The target was a putative glycosyl transferase from Enterobacteriaceae.

Target sequence: MKLLFNFLYRNLKRCIFRLLIRHYFPCDLSIISSNCIGTRLYQSADKKYLSPTINLWMPPADFLKFSCNLEFYIQQELLITNNKQFQYPCGRLGDITLHFQHYKNFEVAKKKWDERKDRINWDKILFIFTDRDGATIDSLVKMADVSKNVFVFCSSKKRNSIKRHENIIFIRSKENSIGDLYTNYDELLFKFPFIRFSKI

Starting nanobody sequence: EVQLVESGGGLVQPGGSLTLSCAASGFTTNFLLVAWYRQAPGKKRELVAFIDLFGSIEYMDSVKGRFTISRDNAKNSVYLQMNSLRAEDTAVYYCAARARREEHLSWGQGTLVTVSS

Predicted starting complex, target first:
Amino acid sequence: MKLLFNFLYRNLKRCIFRLLIRHYFPCDLSIISSNCIGTRLYQSADKKYLSPTINLWMPPADFLKFSCNLEFYIQQELLITNNKQFQYPCGRLGDITLHFQHYKNFEVAKKKWDERKDRINWDKILFIFTDRDGATIDSLVKMADVSKNVFVFCSSKKRNSIKRHENIIFIRSKENSIGDLYTNYDELLFKFPFIRFSKI
Amino acid sequence: EVQLVESGGGLVQPGGSLTLSCAASGFTTNFLLVAWYRQAPGKKRELVAFIDLFGSIEYMDSVKGRFTISRDNAKNSVYLQMNSLRAEDTAVYYCAARARREEHLSWGQGTLVTVSS
């Protein structure tokens, strides 16, 4: 009984979040994200991807480099890297590494990257970063200042270690980094900055 | 608000060296990116080198090994050391920077470098 009630209640919250995000989603928004959170926002809003950072992740330090000089890195040729530690293809843009975690092979990943990078709306860019994948406190703080339109989601466990910043959004978590924020609809409904998002 | 002033351009012979300087009024550790661009007559402006917010450095392929970008925060200055200069390096060189929370580069007025016998 309690498990079924929690399941139904969570599904209701998911539906409410999807309606809100669809309603507030800016026209022609390009989301540049360090992991799949941007992909999931596009999917939740049923919007066409206007970004190359889809179904992939970057190491935090590499995402910072990418974000600080997006135009330079977008112009670099995506080259294959041979990393036998992973069951998915990896690529390289100059000195940064891309993990195409949800792609079958590099040829598919490169085709999608090359197509989607041309869809960037340079007048409407939102950067999204999280404290996952070993992001340091320093990287979270630096990323918050990369642009005026940045959302940095991190665990509330870090609240006393980070000076308050309008672009840093604390998510209640039992862990020192956020988990899958995408399924945490209580925190999304309460913490996601819908109004700021809509005004981008 | 931020002003960038380049200096150090001039006429130099092939194989020679030249150091460009860029002084920033109000230049601090707040810049996310500092860069040198160049534009040859009749060509598009191109990125020559940059230093990002981590101090990581990249160069265009044609200048790797010959040019060195650096900065001196105490002097609020950015430098481009150009060695083994070639005629194809002839261009107006621009200092550029992107401040924290800014979406656009701030540009200097440029300094001419001419490599000619």
């Amino acid at each position: 009984m309690k498990l079924l009630f929690n399941f139904l209640y969570r599904n209701l919250k998911r539906c409410i979040f999807r309606l809100l995000i669809r309603h507030y989603f800016p026209c022609d928004l390009s989301i540049i994200s360090s992991n799949c959170i941007g992909t999931r926002l596009y999917q939740s809003a049923d919007k066409k991807y206007l970004s190359p950072t889809i179904n992939l992740w970057m190491p935090p330090a590499d995402f910072l480099k990418f974000s600080c000089n997006l135009e330079f890195y977008i112009q670099q040729e995506l080259l294959i890297t041979n990393n036998k530690q992973f069951q998915y293809p990896c690529g390289r843009l100059g000195d940064i590494t891309l993990h195409f975690q949800h792609y079958k092979n590099f040829e598919v990943a490169k085709k999608k990257w090359d197509e989607r990078k041309d869809r960037i709306n340079w007048d409407k860019i939102l950067f999204i970063f999280t404290d996952r994948d070993g992001a340091t406190i320093d990287s979270l703080v630096k990323m918050a200042d990369v642009s005026k339109n940045v959302f940095v989601f991190c665990s509330s466990k870090k609240r006393n270690s980070i000076k308050r910043h309008e672009n840093i959004i604390f998510i209640r978590s039992k862990e020192n980094s956020i988990g899958d924020l995408y399924t945490n609809y209580d925190e999304l409904l309460f913490k996601f900055p819908f109004i700021r998002f809509s005004k981008i | 608000e931020v002003q960038l002033v380049e200096s150090g351009g001039g006429l130099v012979q092939p194989g020679g060296s030249l150091t460009l300087s860029c002084a920033a009024s109000g230049f601090t550790t707040n810049f996310l990116l500092v860069a040198w661009y160049r534009q040859a007559p009749g060509k598009k402006r191109e990125l020559v080198a940059f230093i990002d917010l981590f101090g990581s450095i990249e160069y265009m392929d044609s200048v790797k090994g010959r040019f060195t970008i650096s900065r001196d925060n105490a002097k609020n200055s950015v430098y481009l050391q150009m060695n083994s200069l070639r005629a194809e390096d002839t261009a107006v060189y621009y200092c550029a920077a992107r401040a924290r929370r800014e979406e656009h580069l701030s540009w200097g007025q440029g300094t001419l470098v001419t490599v000619s016998s």

All the structures and binding effects described here came from computed predictions, and none was measured.

The first step was F50V, in the nanobody's CDR2 (numbering is sequential along each chain), and predicted affinity fell. F50 had rested against the target's F72, whereas the valine variant could not be placed reliably on the target. A short branched side chain probably could not replace the broad contact between aromatic rings.

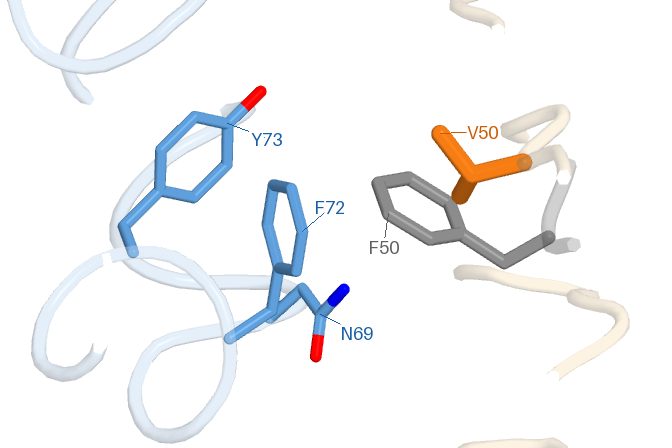
F50V is shown near target N69, F72 and Y73, with the old side chain in gray, the new one in orange and target residues in blue. Only one of the repeated predictions is pictured each time, with dashes for its possible hydrogen bonds; a bond that most other predictions lack is treated as absent in the text.

Next came R101G in CDR3, which was predicted to be harmful. The arginine had leaned on the target's D145, formed a salt bridge and a backbone-to-backbone hydrogen bond with it, and hydrogen-bonded to target H165. With glycine, the binding mode was uncertain. Losing the side chain and loosening the loop may both have contributed.

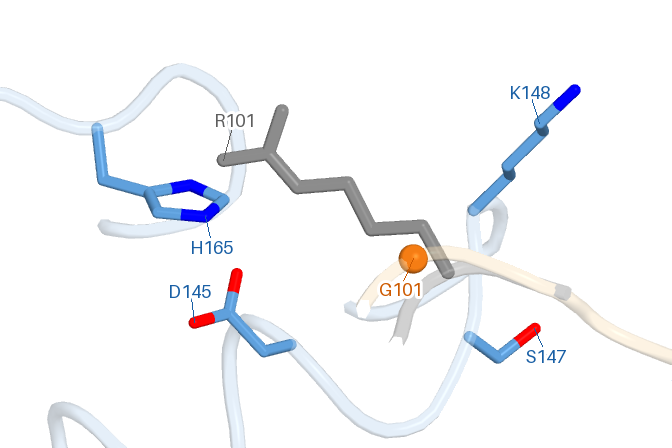
R101G is shown with target D145, S147, K148 and H165.

E103Q, further along CDR3, left predicted affinity about the same and was not kept. The glutamate had lain against the target's K148, while the glutamine hydrogen-bonded to the backbone of target W122. Despite the neighboring lysine, a negative charge here seemed dispensable.

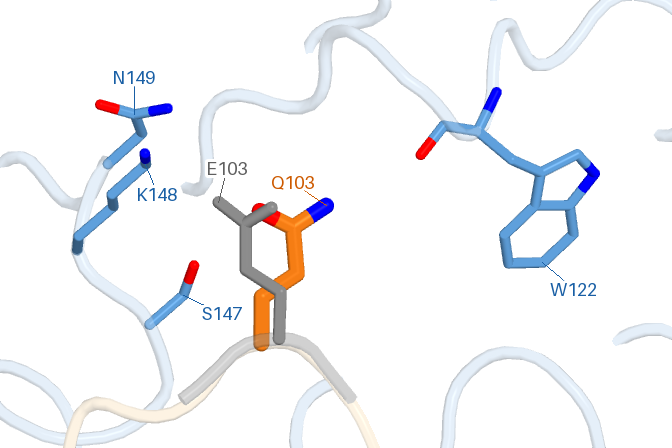
E103Q appears with target W122, S147, K148 and N149.

In CDR1, L32N made predicted affinity fall sharply. Leucine had made a hydrophobic contact with the target's V146, and the asparagine variant gave no dependable complex. An amide gives up hydrogen bonds to water when it is buried, and a valine side chain offers none in return, which may explain the loss.

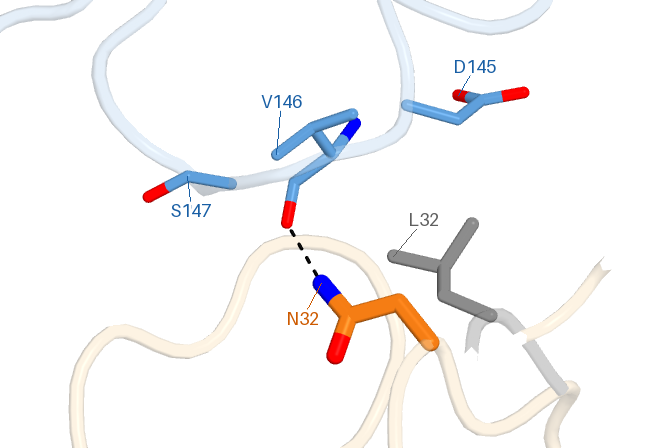
L32N is drawn beside target D145, V146 and S147.

R101Y was inferior by the score to the starting design, still the running best. No trustworthy arrangement emerged to compare with the arginine's contacts at target D145 and H165. Since a large aromatic residue had now fallen short, as glycine had, the position probably needed arginine's charge or hydrogen-bonding reach more than bulk.

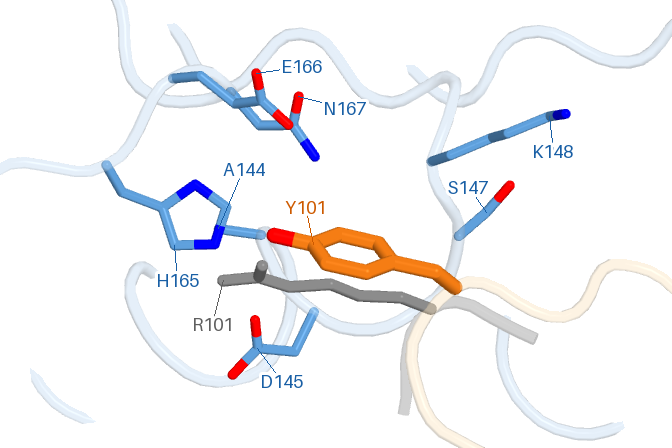
R101Y is shown among target residues including D145, K148, H165 and E166.

The same substitution next door, R100Y, was predicted to be harmful. R100 had also pressed against the target's D145 and formed a salt bridge with it. The variant's placement was unresolved, but a neutral tyrosine could not have kept that charge pairing.

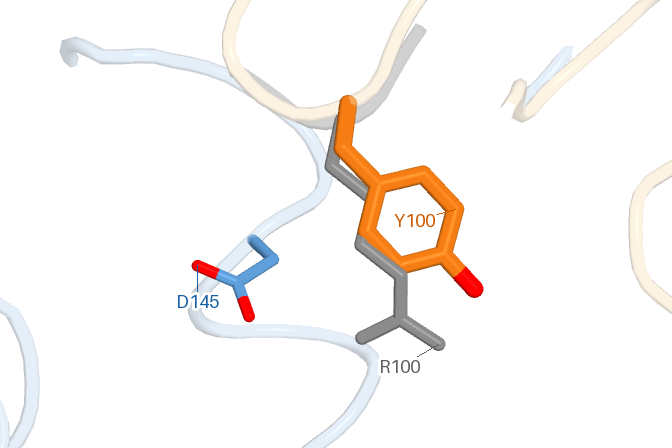
R100Y is shown with target D145.

With F54I in CDR2, predicted affinity was essentially unchanged, so the starting design stayed. Phenylalanine had touched the target's L64, and isoleucine touched the adjacent K65 on the same helix. An aromatic ring did not appear to be required at this position.

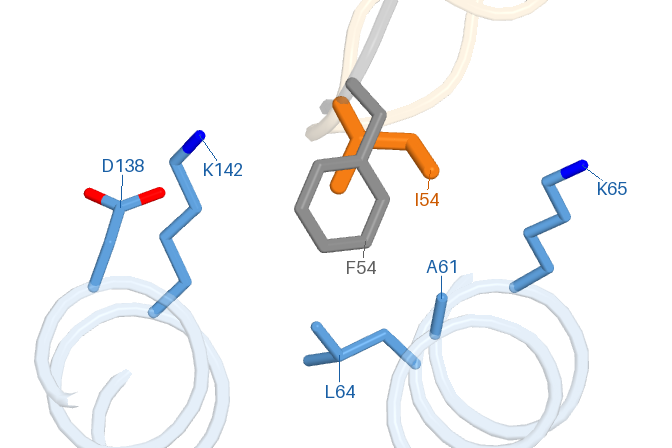
F54I appears with target A61, L64, K65, D138 and K142.

The next step was L32I, and predicted affinity rose. Isoleucine kept leucine's contact with the target's V146 and also reached target C68, as the binder's D52 and F54 now did. Isoleucine is similarly hydrophobic but branches closer to the backbone, and that shape may have let CDR1 and CDR2 settle more snugly around the cysteine. This design became the running best.

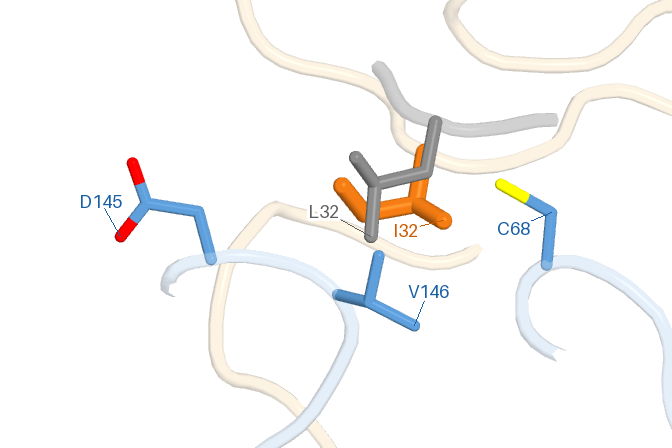
L32I is drawn beside target C68, D145 and V146.

On that background, R98Y in CDR3 was far inferior by the score. The arginine had hydrogen-bonded to the target's backbone at C68 and V146, linking residues far apart in sequence. Tyrosine yielded no reliable complex, and its hydroxyl was unlikely to reproduce the spread of hydrogen-bond donors on a guanidinium group.

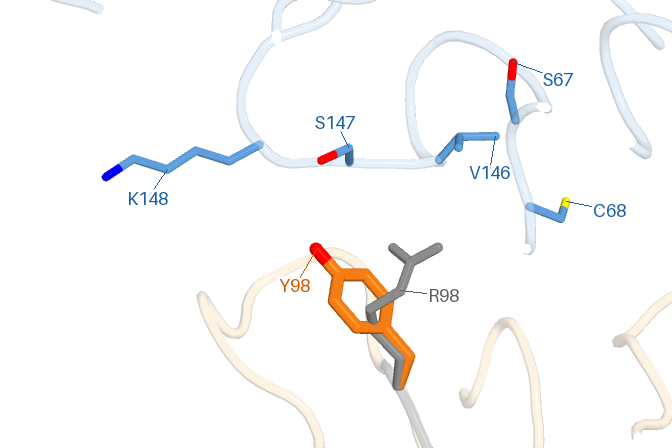
R98Y is laid onto the earlier design's pose, with target S67, C68, V146, S147 and K148.

R100S brought a steep fall in predicted affinity. How this variant sat on the target was unclear. Serine is both short and neutral, so it presumably gave up the arginine's packing against target D145 along with the salt bridge.

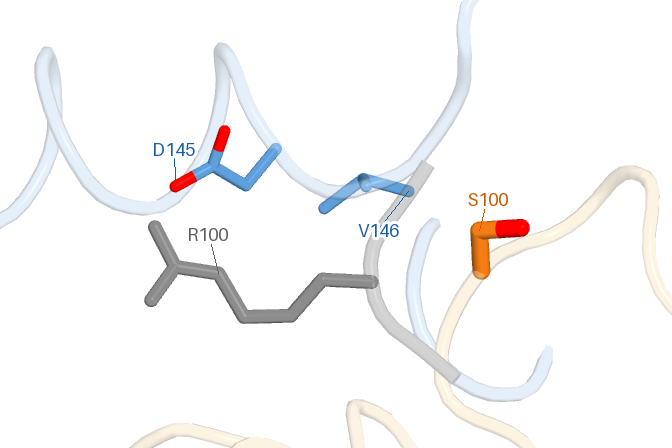
R100S is shown with target D145 and V146.

Then came R98F, predicted to be very harmful. Phenylalanine's side chain has no donor to replace the arginine's hydrogen bonds to the target backbone at C68 and V146. The complex was uncertain, but hydrophobic bulk seemed a poor exchange for those polar contacts.

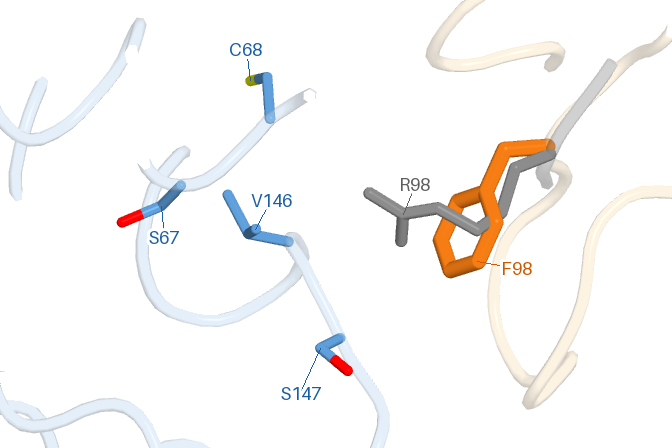
R98F is superimposed on the earlier design's pose, with target S67, C68, V146 and S147.

With R98V, predicted affinity also dropped a long way. Valine could not supply those hydrogen bonds either, and again no binding mode stood out. Because a small side chain had fared as poorly as the rings, crowding alone was an unlikely explanation, and the missing guanidinium a likelier one.

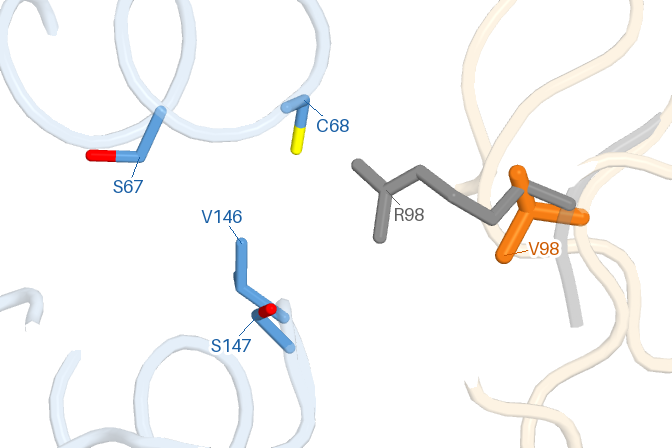
R98V is placed on the earlier design's pose, beside target S67, C68, V146 and S147.

Back in CDR2, L53K was predicted to be strongly harmful. In the running best, the leucine had rested on the target's K142, a residue whose long hydrocarbon stem can accept a nonpolar partner. A lysine on the binder may have set positive charge against positive charge, though there was no dependable structure to confirm it.

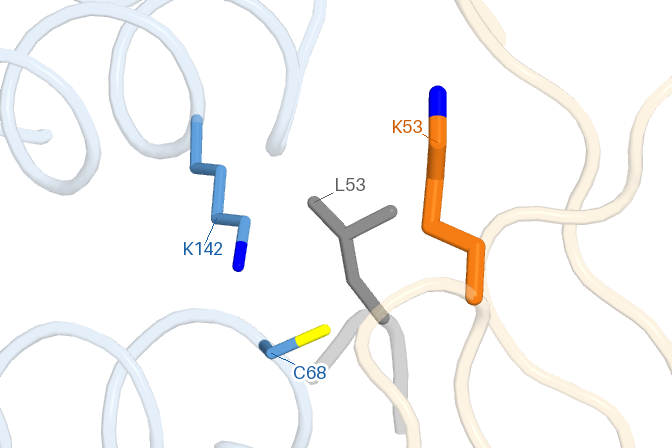
L53K appears with target C68 and K142.

R100H came out inferior by the score. Histidine still lay against the target's D145, but the salt bridge was gone, as expected for a side chain that is mostly uncharged at neutral pH. Together with tyrosine and serine, it suggested that contact alone was not enough here and that the positive charge mattered.

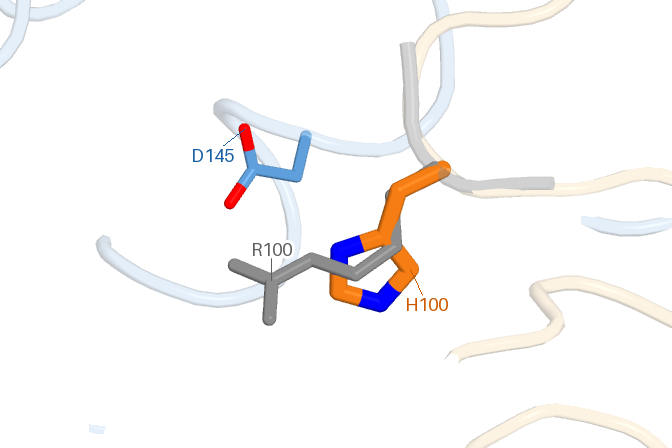
R100H is drawn beside target D145.

S56N, in CDR2, was predicted to be helpful and joined L32I in the running best. Serine had only grazed the target's K65 and D95, whereas asparagine settled against K65. The somewhat longer side chain plausibly closed a gap while remaining polar enough for its charged surroundings.

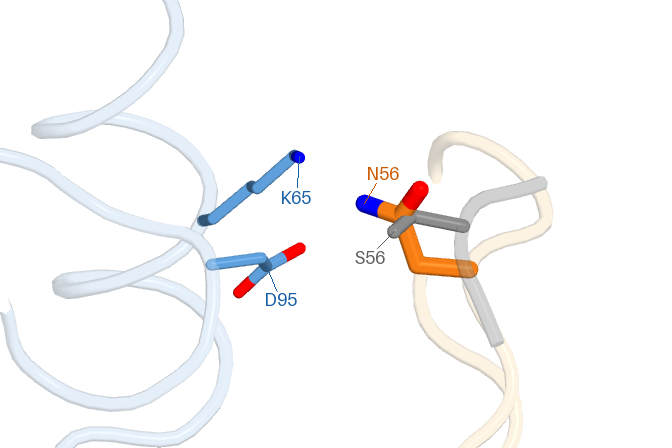
S56N is shown with target K65 and D95.

F54V raised predicted affinity and was carried forward too. By then the phenylalanine was touching the target's L64, C68 and K142. Valine kept only L64, while the binder's I32 gained a contact with target D145. The local contacts did not explain the gain, although a smaller residue may have allowed a better fit elsewhere. Isoleucine had been neutral here, but on the starting design, so the comparison was indirect.

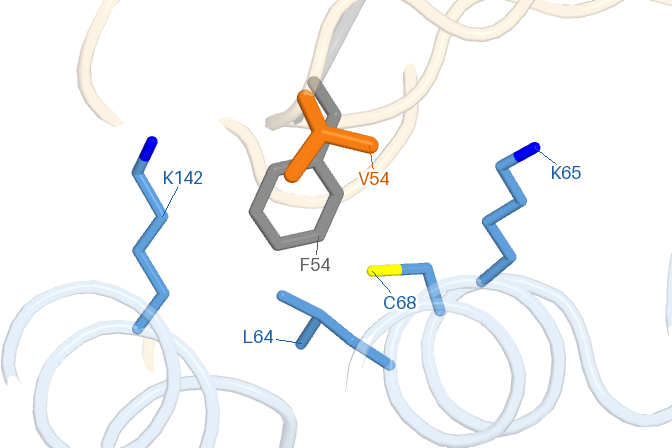
F54V appears with target L64, K65, C68 and K142.

E58Q, also in CDR2, was superior by the score and became the running best. The glutamate had lain against the target's F72, with its negative charge close to that of target D95. Glutamine preserved the F72 contact and hydrogen-bonded to D95. A side chain of nearly the same shape had apparently turned a repulsion into an attraction.

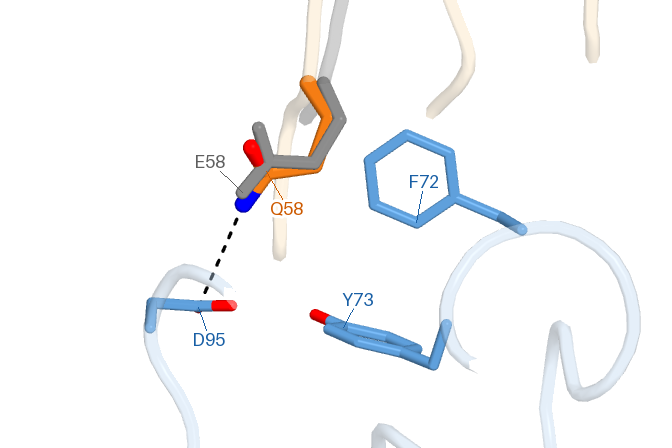
E58Q is drawn beside target F72, Y73 and D95.

The best design overall carried L32I+F54V+S56N+E58Q. It was far superior to the start by the score, and its interface was modelled with confidence.

Final sequence: EVQLVESGGGLVQPGGSLTLSCAASGFTTNFILVAWYRQAPGKKRELVAFIDLVGNIQYMDSVKGRFTISRDNAKNSVYLQMNSLRAEDTAVYYCAARARREEHLSWGQGTLVTVSS

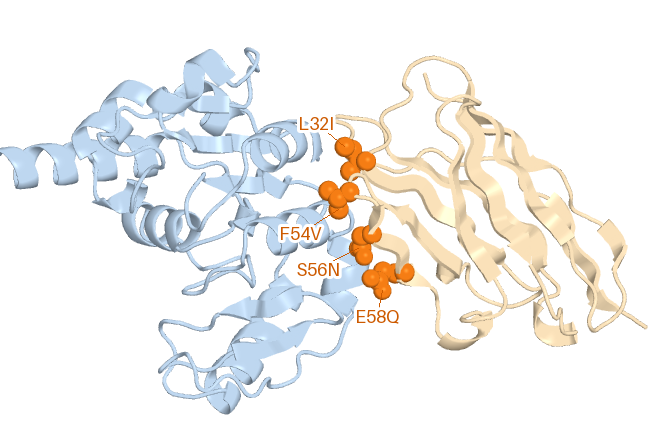
The whole final complex is shown with the target in pale blue, the binder in pale orange and the side chains that differ from the start as orange spheres.

So what did this target want from a binder? The predictions favored a hydrophobic center, with the binder's I32 against target C68, D145 and V146, its L53 against target C68 and K142, and its aromatic F50 against target N69 and F72. The binder's L33, L47 and D52 also touched this surface but were never varied.

In CDR3, they favored arginines: R98 for the target backbone at C68 and V146, R100 for a salt bridge with target D145, and R101, which in the final model paired with target E166 and made backbone hydrogen bonds to target D145 and K148. In CDR2, they favored a compact valine at 54 and neutral amides at 56 and 58, which ended up hydrogen-bonded to the target's Y73 and D95, respectively.

The choices to avoid, by these predictions, were a polar residue such as asparagine at binder position 32, a small one at 50, a positive charge at 53, a negative charge at 58, and every replacement tried for the arginines at 98, 100 and 101.